# Minibinder design review: a Leucobacter cupin barrel protein

The target was a Cupin 2 conserved barrel domain-containing protein from Leucobacter sp. 7(1), and the sequence used may represent a single domain of it. Its binding site combined strands and loops, with hydrophobic side chains and prolines lying among charged residues and accessible backbone.

Target sequence: MGAAPPRVIGATPVAPPAGHTGKPDQISPTKGTMTLISLPTLHEELRAEAEAAGTPLARRHITAGARLQQLAIWLPAGGVLPEHGNPGEARLHILSGQVRFIEIGAERTHTLVAGDLFAVPDALHRVEADTESLLLLSFVPGAELHTPA

Starting binder, a helical design of 84 residues: SRAERELQRRFFRSSLPALDFASSVLWRARRAGKRGREALREILRELRSSPEFERFRESVGGDPELFAYHKGAFDRTVRRHVLQ

The predicted pose of the binder on its target:
């Protein structure tokens, strides 16, 4: 195979195995219990992870409770979180930076800035970062929502 | 329905690796200042051995429905951001 060299030389990403998103091999002090999370520290860690890996996105599953999930997402200026669907009942909190949330089809654009909390619509969308940004997505997955009354 | 909720859960779990891979493609195109099908082909060749591609392949696990869904989203994404 002449060994295709690693694509990201010098990167030491903490890449979770497929299907093991943020679970077994993370050196987290938590084991299913919410702990204190420093968002400024998480921001620095995700930026460093992305920069070391040479990738435009880093994310961390913060909470993996029975229902509520929380995912932190870091994007550089110009980074794109590509087209995807609503994961369930979801709220997006902009912790730092400015992004455009763009609903596909309707092409409706929401400019979101640090401090904003946004109810994610049930539509395909993408997110484009105008500046380096840290996002917190809190959601209850569609399959994990309560059975309708 | 229960079946619909199960499908949504399967699609969500596979979405994160697919987004990682698509993001890497877009970022390489941007950094290289290149557009068009030749640029895309070269980028995909470079990323074939990448961790994000491997995670994506594993997340769809040979499921044709998941693959078709994510391929459609990927194709629309590259058309919008790379192939314009």
């Amino acid at each position: 195979m002449g060994a295709a060299p690693p694509r990201v030389i010098g990167a030491t990403p903490v890449a979770p195995p497929a299907g093991h998103t943020g679970k077994p091999d993370q050196i987290s002090p938590t084991k299913g219990t919410m702990t204190l999370i420093s968002l400024p520290t998480l921001h620095e860690e995700l930026r460093a992870e992305a920069e070391a890996a040479g990738t435009p996105l880093a994310r961390r599953h913060i909470t993996a409770g029975a229902r509520l999930q929380q995912l932190a997402i870091w994007l550089p200026a110009g980074g794109v979180l590509p087209e995807h669907g609503n994961p369930g009942e979801a709220r997006l909190h902009i912790l730092s930076g400015q992004v455009r949330f763009i609903e596909i089809g309707a092409e409706r654009t929401h400019t979101l800035v640090a401090g904003d909390l946004f109810a994610v619509p049930d539509a395909l969308h993408r997110v484009e970062a105008d500046t380096e940004s840290l996002l917190l997505l809190s959601f209850v997955p569609g399959a994990e929502l309560h059975t309708p009354a | 329905s229960r079946a619909e909720r199960e499908l949504q859960r399967r699609f969500f779990r596979s979405s994160l690796p697919a987004l990682d891979f698509a993001s890497s493609v877009l970022w390489r195109a941007r950094r290289a200042g290149k557009r068009g099908r030749e640029a895309l082909r070269e980028i995909l060749r470079e990323l074939r051995s990448s961790p994000e591609f491997e995670r994506f392949r594993e997340s769809v696990g040979g499921d044709p429905e998941l693959f078709a869904y994510h391929k459609g989203a990927f194709d629309r994404t590259v058309r919008r951001h790379v192939l314009q």

All structures and binding outcomes described here were computed, and would need to be confirmed by experiment.

In the starting model, helix 1 of the binder supplied most of the interface. Its F12 lay against target P87 and F139, L16 against R59 and L71, and W27 against P56 and P76, while D20 formed a salt bridge with target R59. From helix 4, binder R76 and R80 paired with target E83. Each variant was made from, and compared with, the best design at that point, called the parent sequence.

## Helices 1 and 3 and the region around target R59

The L7->F variant scored far below the parent sequence. Neither side chain at this helix 1 position held a lasting contact with the target, yet the binder moved. Its Q8 and F12 gained contacts with target G142 and H61, respectively, and its R80 lost the salt bridge to E83. The contacts did not reveal how phenylalanine caused this.

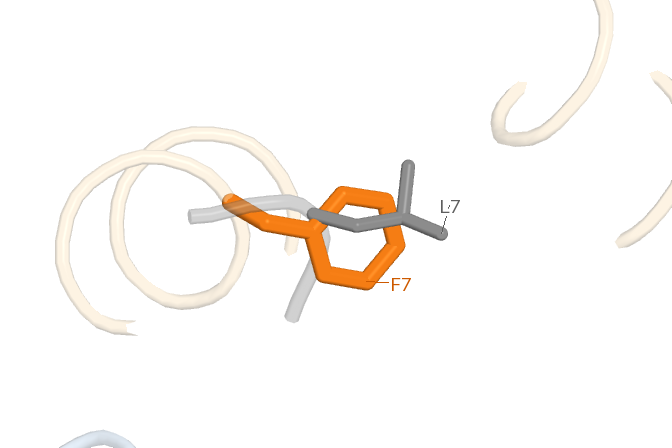
Binder L7->F, with the old side chain gray and the new one orange; target residues, blue in other close-ups, are too distant to be drawn. The close-ups each come from a single predicted structure, whose polar contacts are dashed; some don't hold up in repeat predictions, and the text doesn't count them.

R55->F, on helix 3, was predicted to be harmful. The arginine had no consistent target partner, and the phenylalanine only grazed target P6 as the binder repositioned. Placing a hydrophobic ring where it found so little to cover may have been unfavorable.

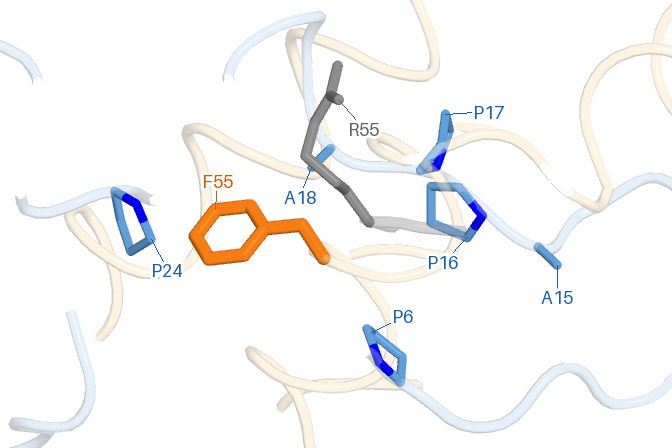
Binder R55->F with target P6, A15 to A18, and P24.

With D20->V, predicted binding was much weaker. Valine removed the helix 1 carboxylate that had paired with target R59, and the binder could no longer be placed reliably. This suggested that the charge pair helped to anchor the helix.

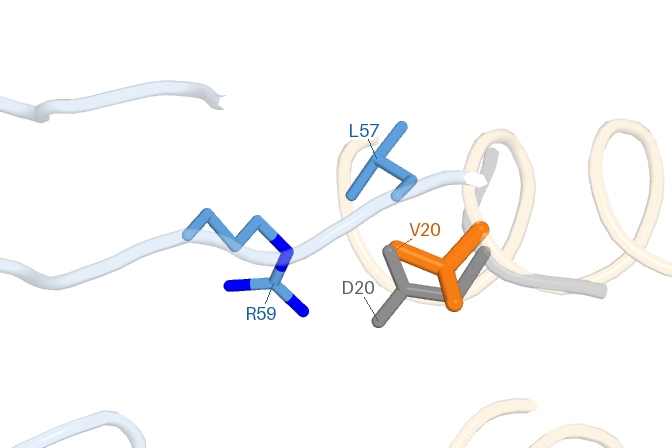
Binder D20->V, overlaid on the parent's pose, beside target L57 and R59.

The helix 1 mutations A18->Y and D20->E together scored above the parent sequence. E20 preserved the salt bridge to target R59 with a side chain one methylene longer, and Y18 brushed target E83, where alanine had made no regular contact. As the binder adjusted, its W27 reached target G79 and its R80 stopped resting against R126. Either the acid's reach or the tyrosine's added surface could have helped, and this variant did not separate them. Both mutations were carried forward.

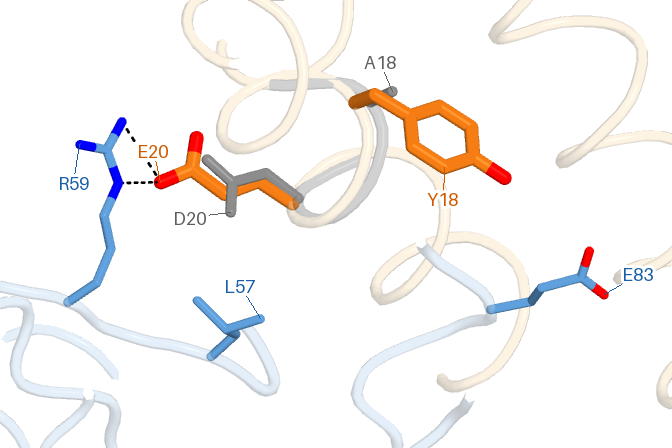
Binder A18->Y and D20->E with target L57, R59 and E83.

## Helices 1 and 4 along target P82, E83 and R59

Combining A22->N on helix 1 with T77->S on helix 4 weakened predicted binding. Asparagine lay against target P82 as alanine had, while serine kept threonine's light touch on P82 but lost that on E83, and the binder shifted. A polar amide may suit the proline ring less well than a methyl group does, although the loss of threonine's methyl could also have been responsible.

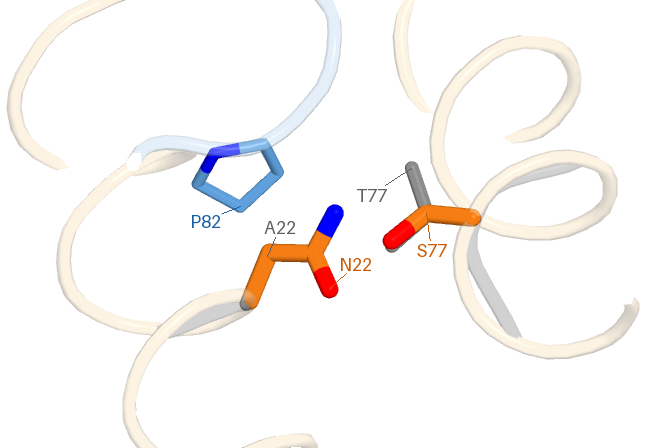
Binder A22->N and T77->S near target P82, with the parent overlaid on the new pose.

E20->N was predicted to be very harmful. The salt bridge from helix 1 to target R59 was gone, and no dependable binding arrangement emerged. Asparagine resembles the original aspartate in size and can form hydrogen bonds, so the missing property was probably negative charge.

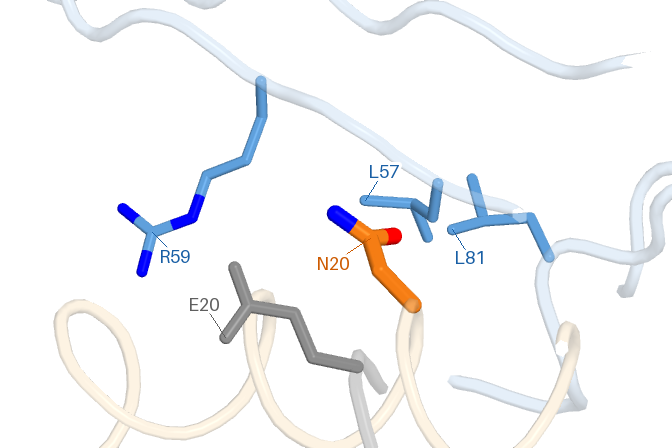
Binder E20->N, placed on the parent's pose, with target L57, R59 and L81.

A variant carrying W27->I and R80->Y scored far below the parent sequence. On helix 1, the broad tryptophan ring had covered target P56, P76, G78 and G79. On helix 4, the arginine had paired with target E83, though it also sat near the like charge of R126. With both replaced, the binder's position became uncertain. Isoleucine offers no flat face to prolines and glycines, and tyrosine has no positive charge, so either loss could have mattered.

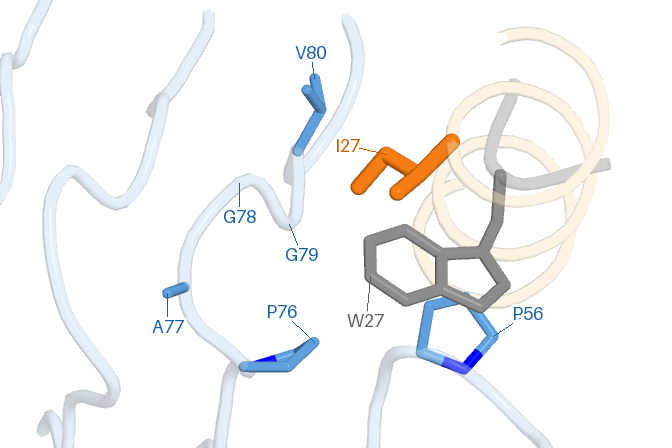
Binder W27->I, placed on the parent's pose, with target P56 and P76 to V80.

Predicted binding was stronger with A73->L. Alanine at this helix 4 position had scarcely reached target E83, whereas leucine settled against it, with some movement of the binder. Glutamate has a nonpolar stem beneath its charged tip, and the longer side chain plausibly filled space beside it. L73 joined Y18 and E20 in the parent sequence.

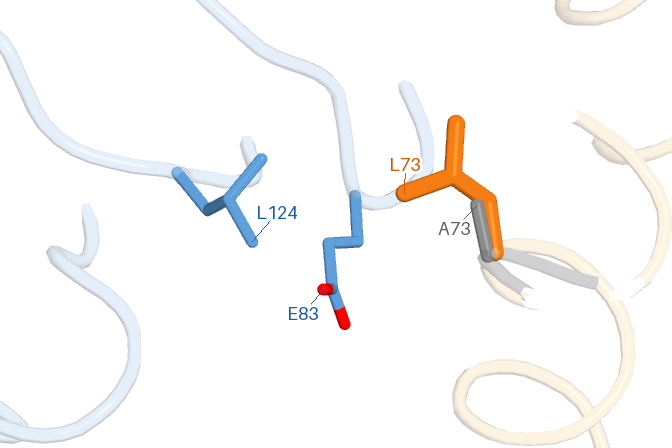
Binder A73->L with target E83 and L124.

Q8->E left predicted binding essentially unchanged and was not kept. Neither residue, early in helix 1, engaged the target consistently, which probably explained why the added charge was tolerated.

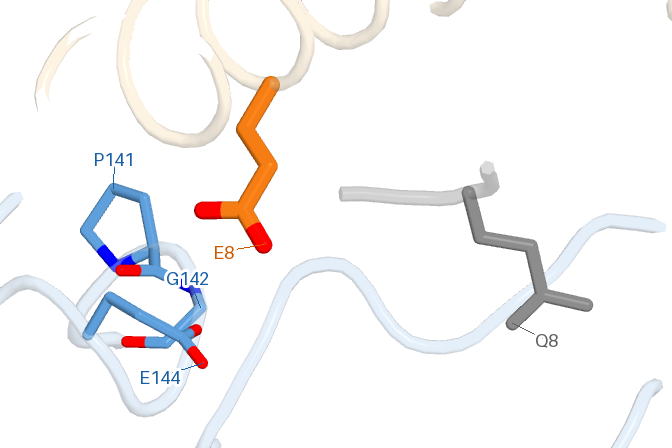
Binder Q8->E near target P141, G142 and E144, with the parent overlaid on the new pose.

The E20->Y variant fell far below the parent sequence. It gave up the salt bridge to target R59, and the model found no trustworthy placement for the binder. Aromatic rings can stack against arginine, but tyrosine apparently could not stand in for an acid here. Hydrophobic, polar and aromatic replacements had now all fared poorly, pointing to charge as the requirement.

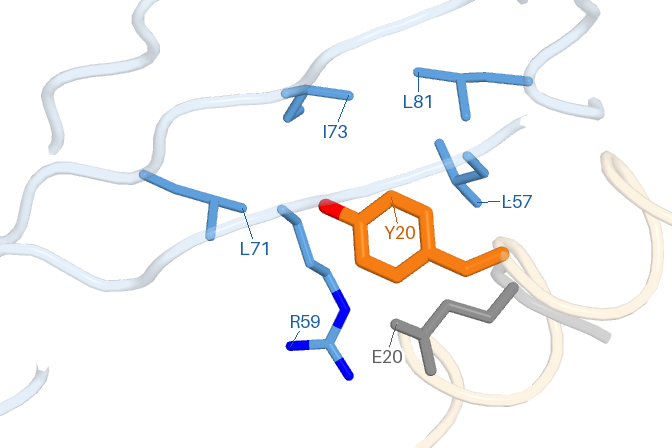
Binder E20->Y with target L57, R59, L71, I73 and L81.

## The target's T55–P56 loop and R126 strand

E52->N, on helix 3, was predicted to be harmless but offered no gain, so the parent sequence stood. Both side chains made only glancing contact with target T55. Unlike the acid at position 20, this one had no salt bridge with the target to lose.

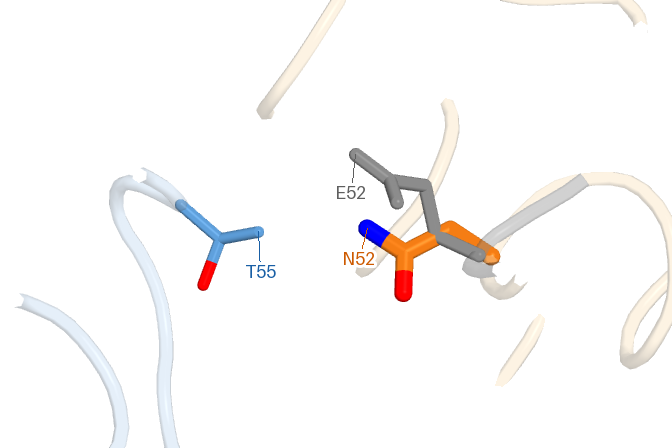
Binder E52->N beside target T55.

Together, R37->E and H81->L made predicted binding much weaker. Position 37, on helix 2, had no persistent target contact in either form, and position 81, on helix 4, lay against target R126 in both. The binder nevertheless moved: its R30 lost a hydrogen bond to the target G78 backbone, and its L73 left target E83 as T77 came against that residue. The charge reversal might have disturbed the binder itself, or leucine might have been a poorer neighbor for arginine than histidine was. Neither mutation was tested alone.

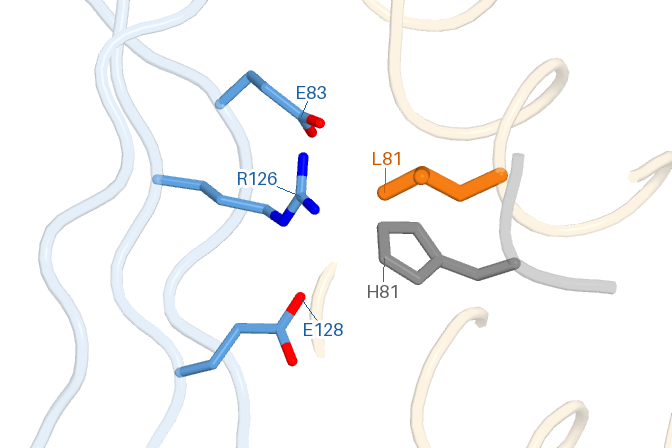
Binder H81->L with target E83, R126 and E128.

S24->D scored far below the parent sequence. The helix 1 serine had only skimmed target T55 and P56, while aspartate sat firmly against P56. In the altered arrangement, binder R5 reached target A143, but L19 came away from target L81 and W27 from G78. A larger, charged group beside a nonpolar proline probably displaced the helix.

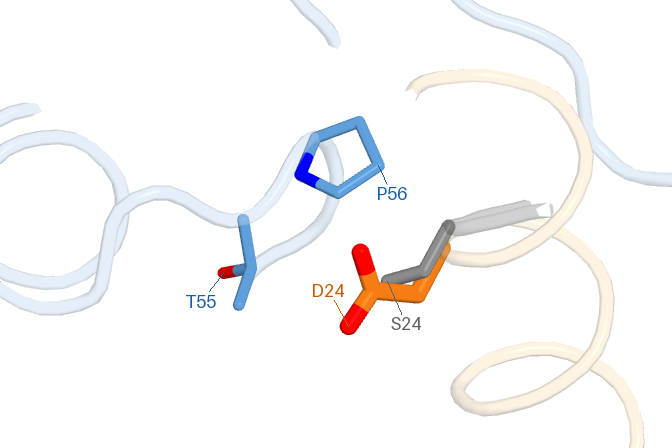
Binder S24->D beside target T55 and P56.

At the same position, S24->P was predicted to be very harmful. Proline also made closer contact with target P56 than serine had. The binder moved, its L73 meeting target L124 and its R30 losing the hydrogen bond to G78. Proline lacks the backbone NH needed within a helix and may have distorted helix 1. In both variants at position 24, closer contact with P56 came with losses elsewhere.

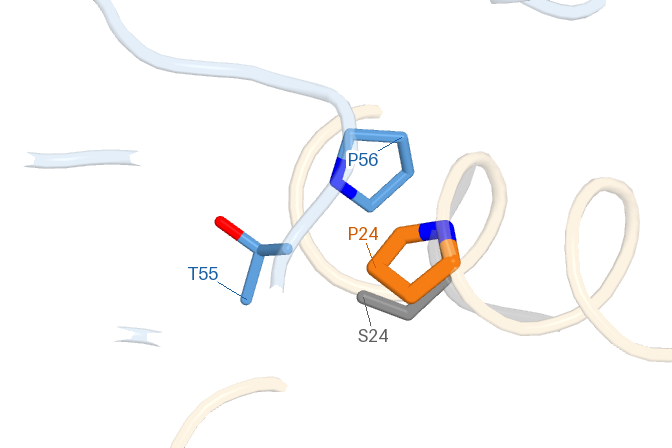
Binder S24->P with the target loop residues T55 and P56.

## Early helix 1 and the target loop at G142

R9->A scored about level with the parent sequence and was not adopted. Arginine had held no stable target contact in the parent, while alanine rested against target G142. A methyl group against glycine buries little surface, perhaps too little to matter.

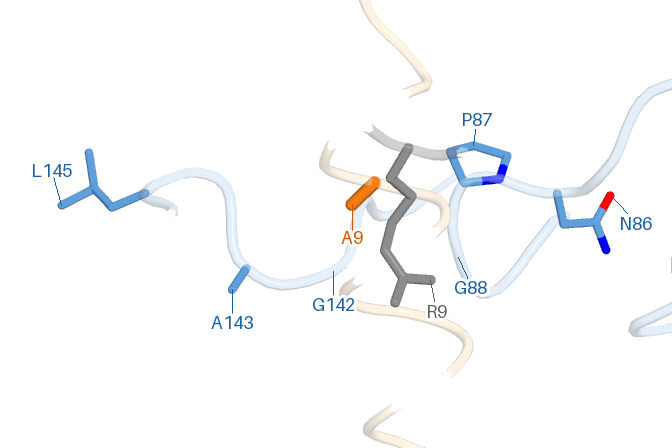
Binder R9->A with target N86 to G88, G142, A143 and L145.

Predicted binding hardly changed with R9->H, and arginine was retained. Histidine likewise found no regular partner on the target, although contacts changed elsewhere. Binder T77 and H81 gained hydrogen bonds to target E83, while L73 lost its contact and R76 its salt bridge with that residue, and W27 left target G78. These changes may have offset each other, but their link to distant position 9 was unclear.

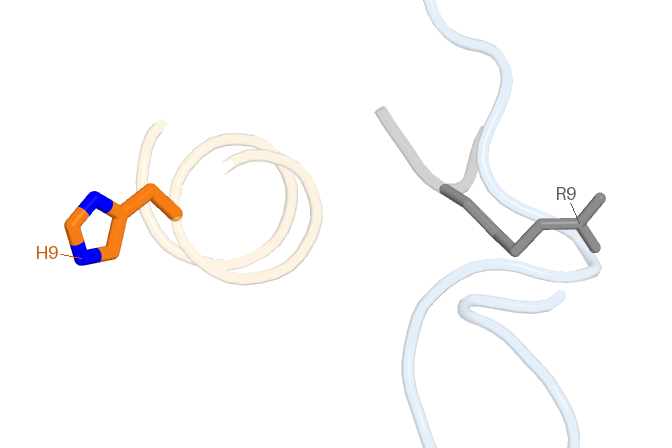
Binder R9->H, with the parent overlaid on the new pose and no target residue near enough to draw.

## Central helix 1 along target V80 to E83

Reverting with Y18->A weakened predicted binding. The tyrosine's light contact with target E83 disappeared, and the binder shifted. Because E20 stayed in place, this variant showed that Y18 contributed in its own right, at least in this parent sequence. So slight a contact did not fully explain the effect, and the ring may also have helped to orient the binder.

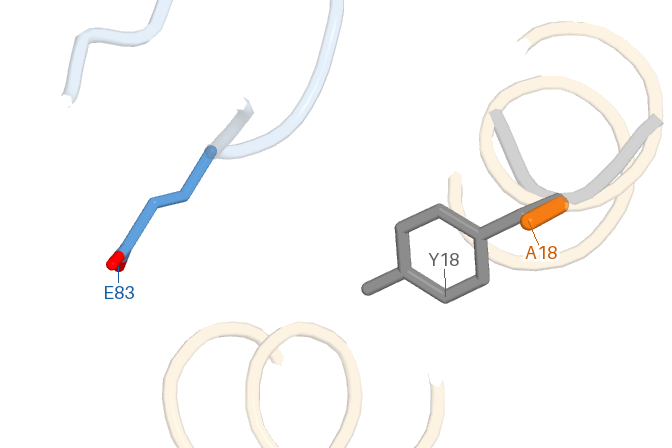
Binder Y18->A beside target E83.

L26->E was predicted to be helpful. Leucine had lain against target V80, and glutamate kept that contact while adding a salt bridge to target R126. As the binder resettled, its L19 lost touch with target L81, and its R80 was no longer close to the like charge of R126. Glutamate probably suited this spot because its stem could cover the valine while its tip reached the arginine. The mutation entered the parent sequence.

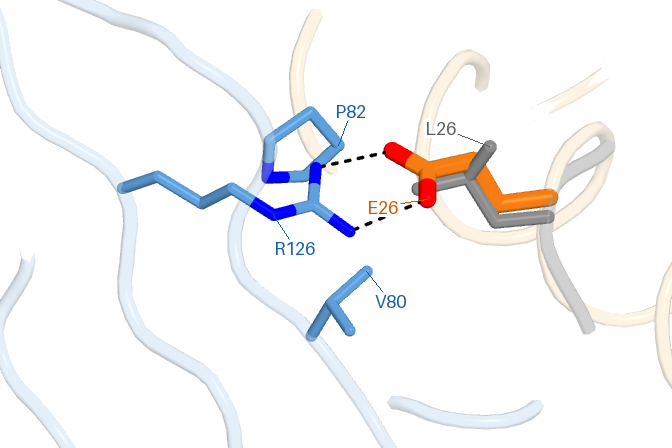
Binder L26->E with target V80, P82 and R126.

The S23->H variant scored far below the parent sequence. Serine had rested against target P82. Histidine kept that contact, added others with P56 and L57, and hydrogen bonded to the backbone of P56 and V80. These gains did not account for the result, but the binder also moved, suggesting that the ring wedged helix 1 out of a more favorable position.

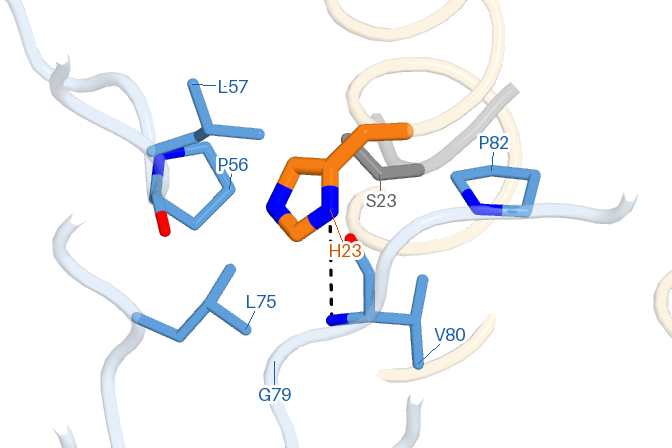
Binder S23->H with target P56, L57, L75, G79, V80 and P82.

## The whole interface

The best design carried A18->Y, D20->E, L26->E and A73->L. It scored far above the starting binder, and its interface was predicted with confidence.

Final sequence: SRAERELQRRFFRSSLPYLEFASSVEWRARRAGKRGREALREILRELRSSPEFERFRESVGGDPELFAYHKGLFDRTVRRHVLQ

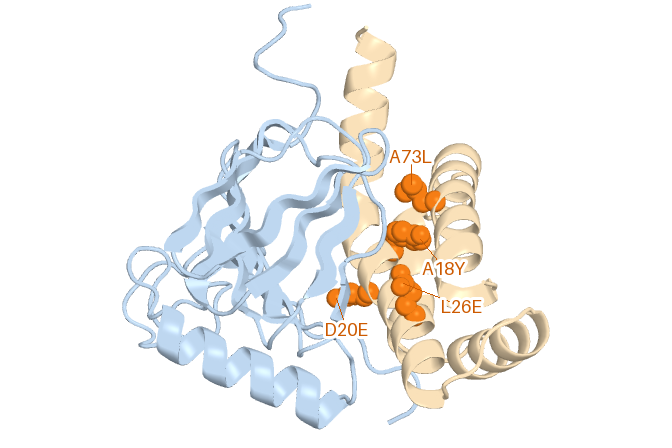
The final complex, with the target pale blue, the binder pale orange and side chains that differ from the start shown as orange spheres.

The predictions favored a helix 1 that presented acids to the target's arginines. At binder position 20, facing R59, aspartate and glutamate both formed the salt bridge, and every neutral replacement tried was very harmful. At position 26, glutamate was preferred to leucine, serving both target V80 and R126. Near target E83, tyrosine at binder position 18 and leucine at 73 were each preferred to alanine.

The rest of the modelled interface relied on large hydrophobic binder residues: F12 against target P87 and F139, L16 against R59 and L71, L19 against P82 and H84, and W27 across P56, P76, G78 and G79. Binder R30 hydrogen bonded to the target G78 backbone, R76 paired with E83, and H81 lay against R126. None of these was mutated alone, so their individual value remained untested.

The predictions also favored small residues where helix 1 ran close to target P56 and P82, namely serine at 23 and 24 and, less certainly, alanine at 22. Binder positions 8, 9 and 52 tolerated the mutations tried. The changes to avoid, on this computed evidence, were loss of the acid at 20, phenylalanine at 7 or 55, histidine at 23, and aspartate or proline at 24, even where the new side chain added contacts.